# Editing a Minibinder Against an Archaeal Ferredoxin

The target was an archaeal ferredoxin: MVIEKKIYRVVYSKEKCISAFTCVAFYGDRWAINNDDNKADLIGGKEESPGIWTTEFTEDELELFYKSAEVCPVFAIEIYEKDSGKKIFPVE

The starting minibinder was: SDELDELSKEELIEVIDELIEEMSELAKRLKELDDEEARELIKRIENRKKALRRIKANVGSDVSPDVVREIIRAMRKFIEKVREYLN

Modelled complex:
Amino acid sequence: MVIEKKIYRVVYSKEKCISAFTCVAFYGDRWAINNDDNKADLIGGKEESPGIWTTEFTEDELELFYKSAEVCPVFAIEIYEKDSGKKIFPVE
Amino acid sequence: SDELDELSKEELIEVIDELIEEMSELAKRLKELDDEEARELIKRIENRKKALRRIKANVGSDVSPDVVREIIRAMRKFIEKVREYLN
């Protein structure tokens, strides 16, 4: 019997970034400082539209991605459940 | 709750400074290994040090003390992983 892991999406709006780099300090395995524009980059992310970076991840990374989104002072980072489209963060 | 919950803003800044120094010492040890994984860890250390310096300047304004406490906890876990690699 195989237990299916849930898949999530992180959506990063780079234009919103104010260079606080709390995400990098907290989860620097997936967030890095881009020295060219002084904003965060999503490591392994794909630019789906101008300034909107995304990647999918399994629930194994959910805690760390959620915390990195939560610590961003401007909430430039959103998280969705892939199959349902449910917004996990920010909580409205 | 842990000891970080009782620290003042100034004391949290001191912890950040200590973490930066500790990571600087780890980077020196990694440089002696001269292999690809060590070079990647050095890049990740420098990335985090840069972020911490900016966070330190904004504690109590753009970055709340509670967020700083969480970052310190995450940084200690990262440092532990680097020390395990060096052993």
């Amino acid at each position: 019997m195989v237990i299916e892991k849930k898949i999530y999406r992180v959506v990063y709006s780079k234009e919103k970034c104010i260079s606080a780099f709390t995400c990098v300090a907290f989860y620097g395995d997936r967030w890095a400082i881009n020295n060219d524009d002084n904003k965060a980059d999503l490591i392994g992310g794909k630019e789906e539209s101008p300034g909107i970076w995304t990647t999918e991840f399994t629930e194994d990374e959910l805690e760390l991605f959620y915390k990195s989104a939560e610590v961003c002072p401007v909430f430039a980072i959103e998280i969705y459940e892939k199959d349902s489209g449910k917004k996990i963060f920010p909580v409205e | 709750s842990d000891e970080l919950d009782e620290l003042s803003k100034e004391e949290l800044i001191e912890v950040i400074d200590e973490l930066i120094e500790e990571m600087s010492e780890l980077a020196k040890r990694l440089k002696e290994l001269d292999d690809e994984e060590a070079r990647e860890l050095i890049k990740r250390i420098e990335n985090r040090k840069k972020a911490l310096r900016r966070i330190k300047a904004n504690v109590g304004s753009d970055v709340s003390p509670d967020v700083v406490r969480e970052i310190i906890r995450a940084m200690r876990k990262f440092i532990e992983k680097v020390r395990e690699y060096l052993n």

All structures and binding effects here were computed, not measured, and may be mistaken.

## Step 1: Leu52Lys

The predicted outcome of Leu52Lys was a loss of binding. Leu52, in the binder's second helix, had only grazed target Ala25, yet the lysine variant could not be placed reliably on the target. The leucine may have supported the binder's own hydrophobic packing, a role that suits a charged side chain poorly.

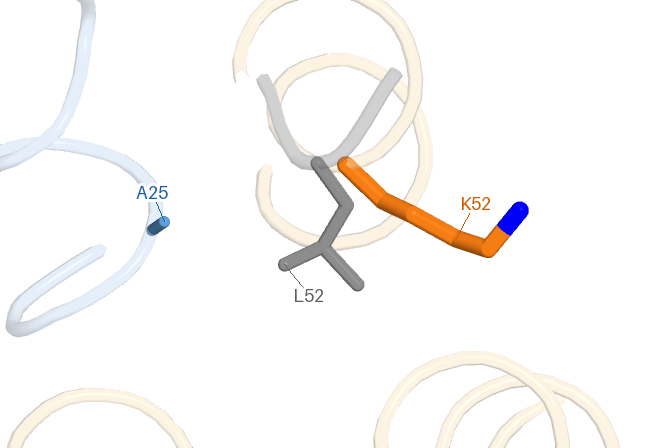
Leu52Lys beside target Ala25, with the old side chain in gray, the new one in orange and the target in blue. The close-ups each come from a single predicted structure, whose polar contacts are dashed; the description keeps to bonds found in a majority of the models.

## Step 2: Arg48His + Arg54Ser

With Arg48His + Arg54Ser, the modelled complex seemed more loosely bound than the starting one. In helix 2, Arg48 had rested against target Gly28 and formed a salt bridge with Asp29, while Arg54 had met target Phe21 and hydrogen-bonded to Asn38. The shorter replacements gave no dependable binding arrangement, and their effects could not be separated.

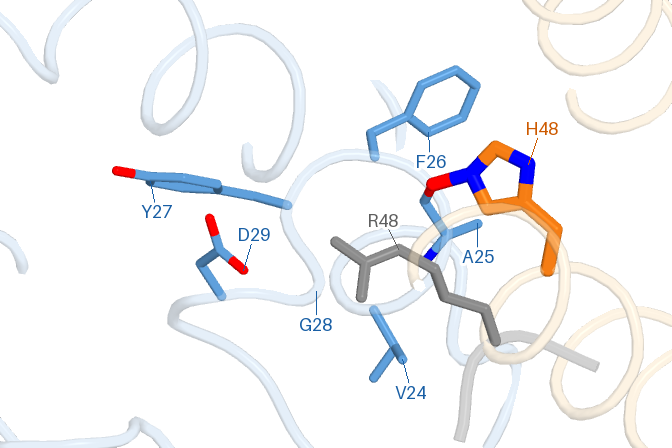
Arg48His with the target stretch from Val24 to Asp29.

## Step 3: Ile71Glu

The Ile71Glu variant's affinity was estimated to be close to that of the starting design. Ile71, in helix 3, had lain against target Thr22 and Ala25. With glutamate the binder sat differently, forming a salt bridge to target Lys16, touching Val74 and Phe75, and hydrogen-bonding to the Phe75 backbone. These contacts perhaps offset those lost, but the edit was not kept.

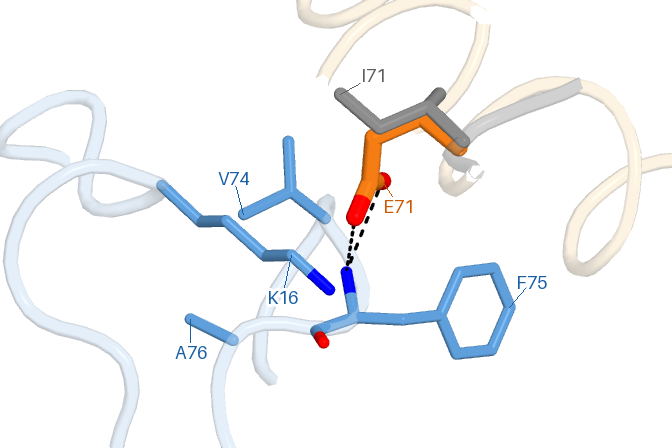
Ile71Glu near target Lys16, Val74 and Phe75, with the old binder laid onto the new pose.

## Step 4: Asp62Ile

The predicted outcome of Asp62Ile was a large gain in binding. In a binder loop, Asp62 had scarcely reached target Ile18 and Pro73, whereas isoleucine settled against Ile18 and Ala20. A branched hydrocarbon probably suited this nonpolar target loop better than a carboxylate, which is costly to remove from water. Binder Arg54 also gained contact with target Ala20 and lost its hydrogen bond to Asn38. This became the best design so far.

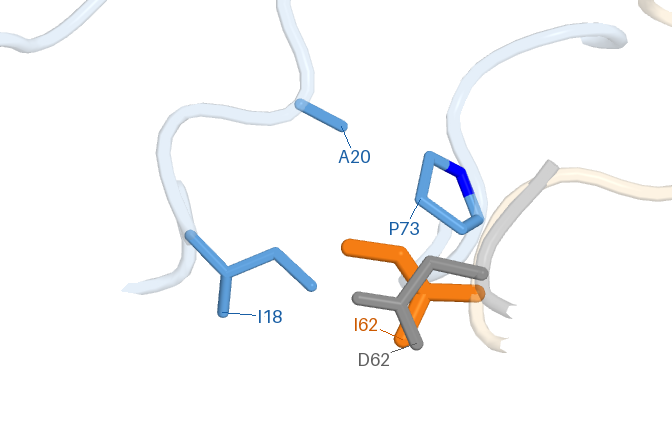
Asp62Ile with target Ile18, Ala20 and Pro73.

## Step 5: Glu70Tyr

With Glu70Tyr, the modelled complex seemed more loosely bound than the best design so far. Glu70, in helix 3, had formed a salt bridge with target Lys67. Tyrosine leaned on target Phe26 and Lys67 and hydrogen-bonded to the lysine, but in this design those contacts apparently did not repay the lost charge pair.

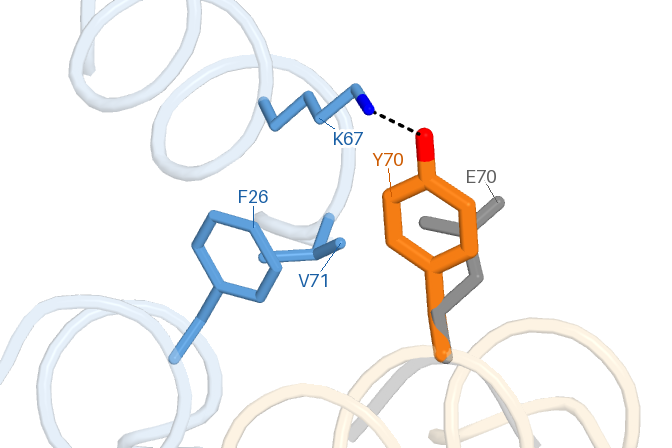
Glu70Tyr with target Phe26, Lys67 and Val71.

## Step 6: Met75Phe

The Met75Phe variant's affinity was estimated to be far lower than that of the best design so far. Met75, in helix 3, had touched target Ala25, and with phenylalanine no convincing complex emerged. A rigid ring may not have fitted where flexible methionine did.

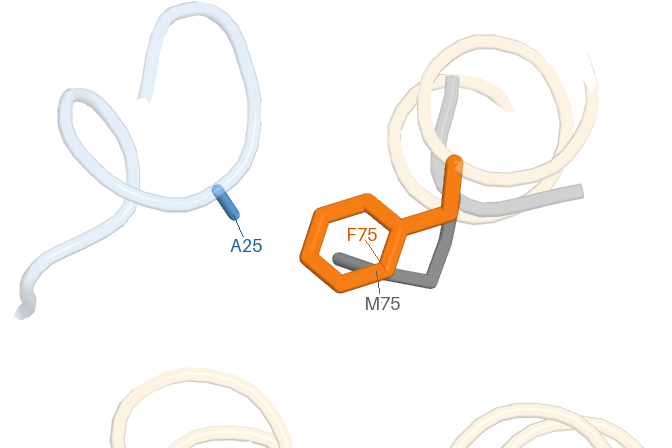
Met75Phe beside target Ala25.

## Step 7: Arg54Gln

The predicted outcome of Arg54Gln was a gain in binding, and the edit was kept. Arginine had stretched along target Ser19, Ala20 and Phe21, hydrogen-bonding to the Ser19 backbone. The shorter, neutral glutamine retained only the Phe21 contact, so the contacts alone did not explain the improvement.

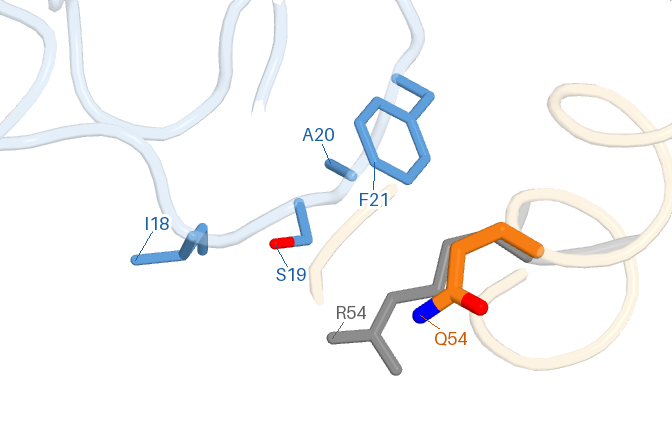
Arg54Gln with the target loop from Ile18 to Phe21.

## Step 8: Lys50Tyr + Gln54Ser

With Lys50Tyr + Gln54Ser, the modelled complex seemed much more loosely bound. Lys50, in helix 2, had touched target Ile33 and hydrogen-bonded to Asn35; tyrosine met Phe21 and Ile33 and bonded to Asn38 instead. Binder Ser54 traded glutamine's contact with target Phe21 for a hydrogen bond to the Ser19 backbone. These plausible contacts offered no clear reason for the loss, and neither edit was isolated.

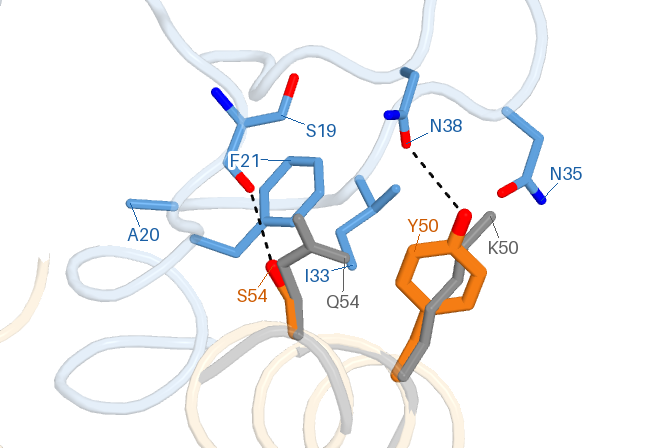
Lys50Tyr + Gln54Ser with target Ser19, Phe21, Ile33, Asn35 and Asn38.

## Step 9: Arg44Gly + Ala74Glu

The Arg44Gly + Ala74Glu variant's affinity was estimated to be higher than that of the best design so far, and both edits were carried forward. In helix 2, glycine gave up arginine's salt bridge to target Asp29. In helix 3, glutamate kept alanine's contact with target Phe26 and also reached Leu64.

Binder Asn47 exchanged a hydrogen bond to the backbone of target Ile33 for one to Gly28, and binder Glu70 gained contact with target Phe26. Fuller coverage around that ring may have helped, although the credit belonged to the pair.

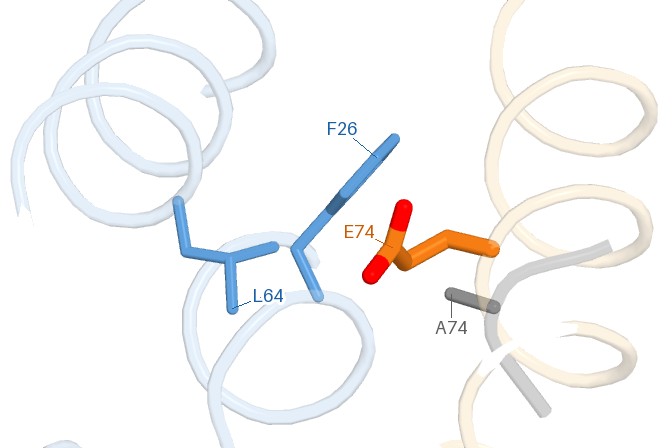
Ala74Glu with target Phe26 and Leu64.

## Step 10: Glu74Gly

The predicted outcome of Glu74Gly was a large loss of binding. The edit removed the side chain that had met target Phe26 and Leu64, and the binder's placement became uncertain. Glycine's flexibility may also have weakened helix 3.

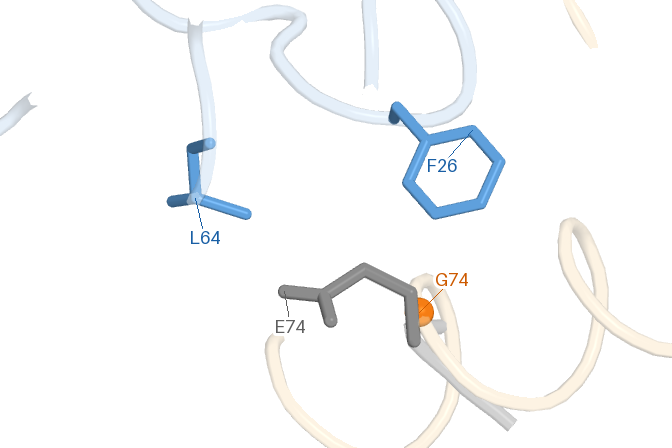
Glu74Gly near target Phe26 and Leu64, with the variant laid onto the earlier design's pose.

## Step 11: Ile71Arg + Lys77Gln

With Ile71Arg + Lys77Gln, the modelled complex seemed far more loosely bound. Ile71 had covered target Thr22, Ala25 and Phe26. The binder now shifted, with arginine against target Val74 and Phe75 and hydrogen-bonded to the Pro73 backbone. Further along helix 3, Lys77Gln removed a positive charge near target Lys67 but made no lasting contact. Any relief from repulsion was probably outweighed by lost nonpolar packing.

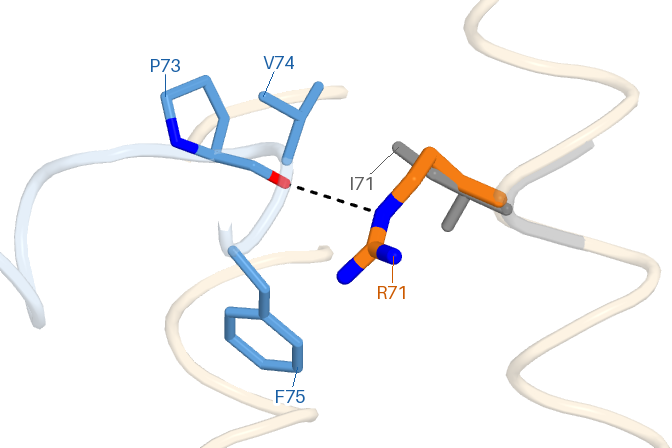
Ile71Arg near target Pro73, Val74 and Phe75, with the old binder laid onto the new pose.

## Step 12: Glu70Pro

The Glu70Pro variant's affinity was estimated to be close to that of the best design so far, which stayed unchanged. Glu70 by now lay against target Phe26, which proline only brushed. Binder Asn47 and Gln54 gained hydrogen bonds to the target backbone, while some packing against target Gly28 and Leu64 disappeared. Proline often disrupts helices, but may have been tolerated this near the start of helix 3.

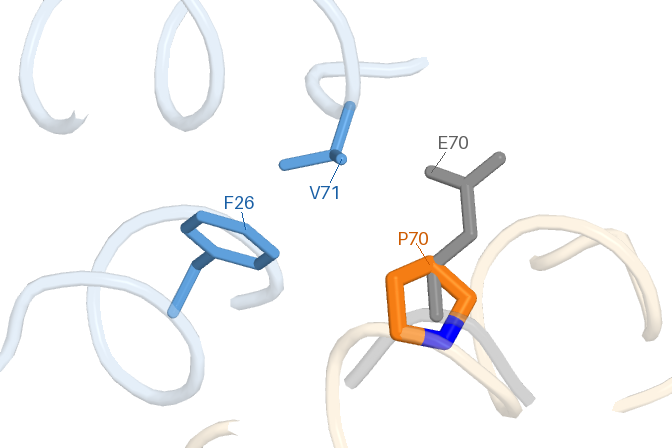
Glu70Pro with target Phe26 and Val71.

## Step 13: Ala51Asn

The predicted outcome of Ala51Asn was a large loss of binding. The methyl group of Ala51, in helix 2, had nestled against target Val24 and Ala25. Asparagine left no well-defined complex, suggesting that this spot could not accept a larger, polar group.

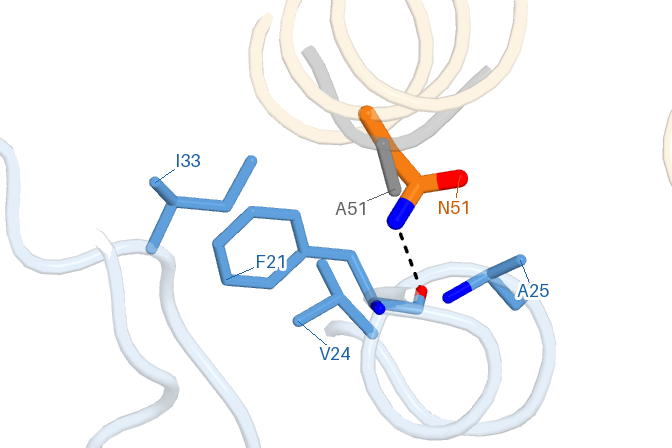
Ala51Asn with target Phe21, Val24, Ala25 and Ile33.

## Step 14: Arg48Tyr + Ala51Ser

With Arg48Tyr + Ala51Ser, the modelled complex seemed much more loosely bound, and its geometry was unreliable. Tyrosine could not reproduce arginine's salt bridge to target Asp29, and serine added a hydroxyl where alanine had faced the target's nonpolar Val24 and Ala25. Either change, or both, could have been responsible.

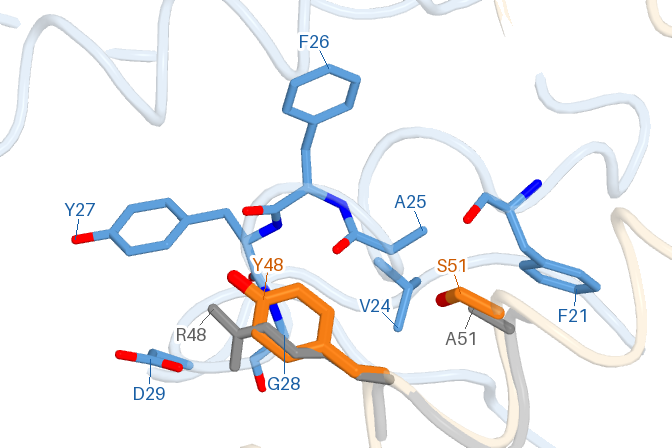
Arg48Tyr + Ala51Ser near target Val24, Ala25, Gly28 and Asp29, with the variant laid onto the earlier design's pose.

## Step 15: Gln54Arg + Glu74Tyr

The Gln54Arg + Glu74Tyr variant's affinity was estimated to be far below that of the best design so far. Arginine kept the contact with target Phe21 and added a hydrogen bond to Asn38, while tyrosine, like glutamate, met target Phe26 and Leu64. The contacts left the loss unexplained, though reversing step 7 and removing a negative charge near target Lys67 may both have contributed.

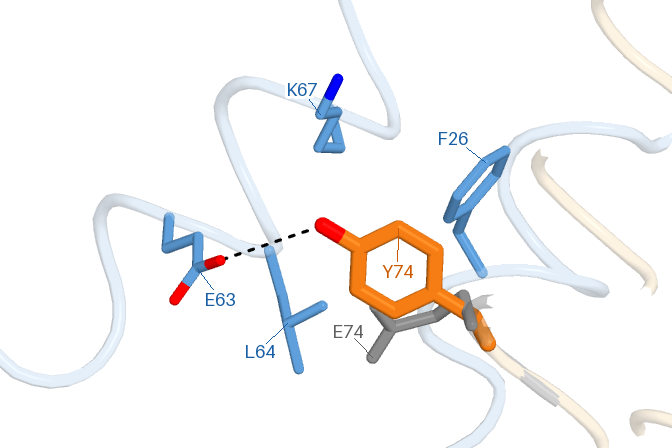
Glu74Tyr with target Phe26, Glu63, Leu64 and Lys67.

## Step 16: Asn47Leu + Glu70Gln

The predicted outcome of Asn47Leu + Glu70Gln was a loss of binding. Asn47, in helix 2, had touched target Gly28 and Ala32 and hydrogen-bonded to the Gly28 backbone. The binder repositioned, bringing leucine to target Ile18, Pro73 and Val74, and moving its residue 70 from target Phe26 to Ile33. Leucine's side chain cannot hydrogen-bond, so an orienting link may have been lost, although neither edit was tested alone.

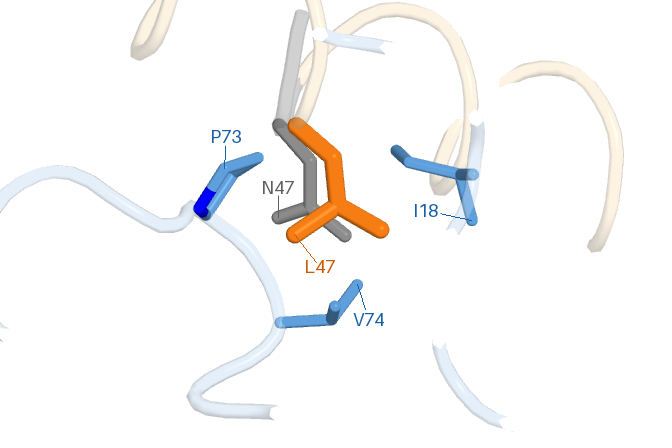
Asn47Leu near target Ile18, Pro73 and Val74, with the old binder laid onto the new pose.

## Step 17: Ala27Val + Asp66Arg

With Ala27Val + Asp66Arg, the modelled complex seemed more tightly bound, and both edits were kept. Neither binder position, 27 in helix 1 or 66 in helix 3, made a persistent target contact before or after. Binder Arg48 gained contact with target Ala25, so the benefit was presumably indirect, perhaps through helix packing or overall charge.

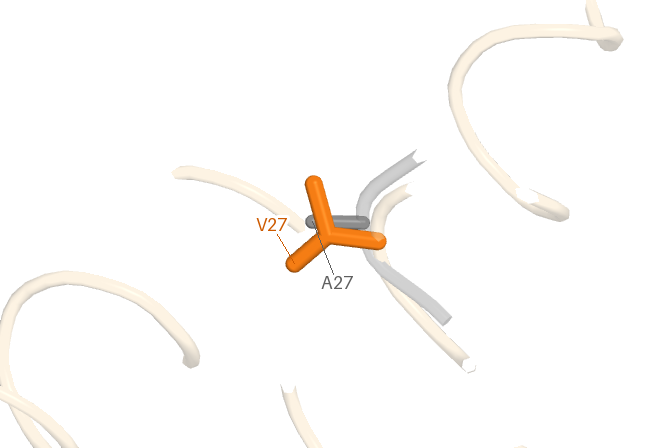
Ala27Val, with no target residue close enough to be drawn.

## Ala27Val + Arg44Gly + Arg54Gln + Asp62Ile + Asp66Arg + Ala74Glu

The best design overall combined these edits, had a confidently modelled interface and was predicted to bind far better than the start. Its sequence was: SDELDELSKEELIEVIDELIEEMSELVKRLKELDDEEARELIKGIENRKKALRQIKANVGSIVSPRVVREIIREMRKFIEKVREYLN

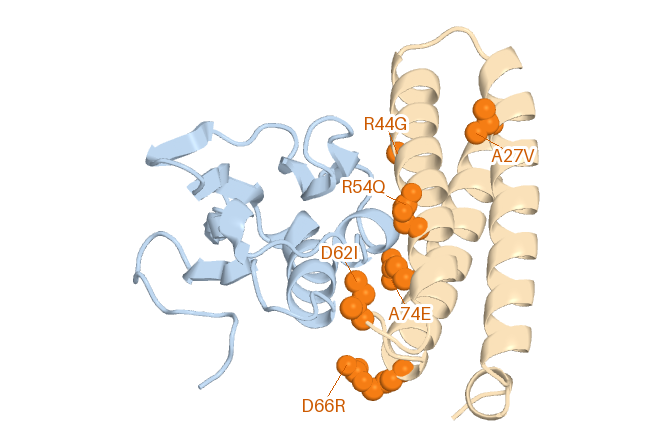
The final complex, with the target in pale blue, the binder in pale orange and side chains that differ from the start as orange spheres.

## What this target wants from a binder

The predictions favored nonpolar side chains at the center of the interface: binder Ile55, Val63, Val67 and Ile71 around target Thr22, a small Ala51 against target Val24 and Ala25, and a flexible Met75 beside target Ala25. Extending this surface with binder Ile62, against target Ile18 and Ala20, gave the largest predicted gain.

Around that center they favored polar side chains: binder Asn47 bonding to the target backbone, Arg48 pairing with target Asp29, and Gln54 beside target Phe21. Binder Glu74 lay across target Phe26 and Leu64 and, in the final model, formed a salt bridge with Lys67.

On the binder, they disfavored asparagine at 51, lysine at 52, glycine at 74 and aromatic rings at 70 or 75, and both variants with a charge at 71 sat differently on the target. Extra contacts or hydrogen bonds alone were no assurance of stronger predicted binding.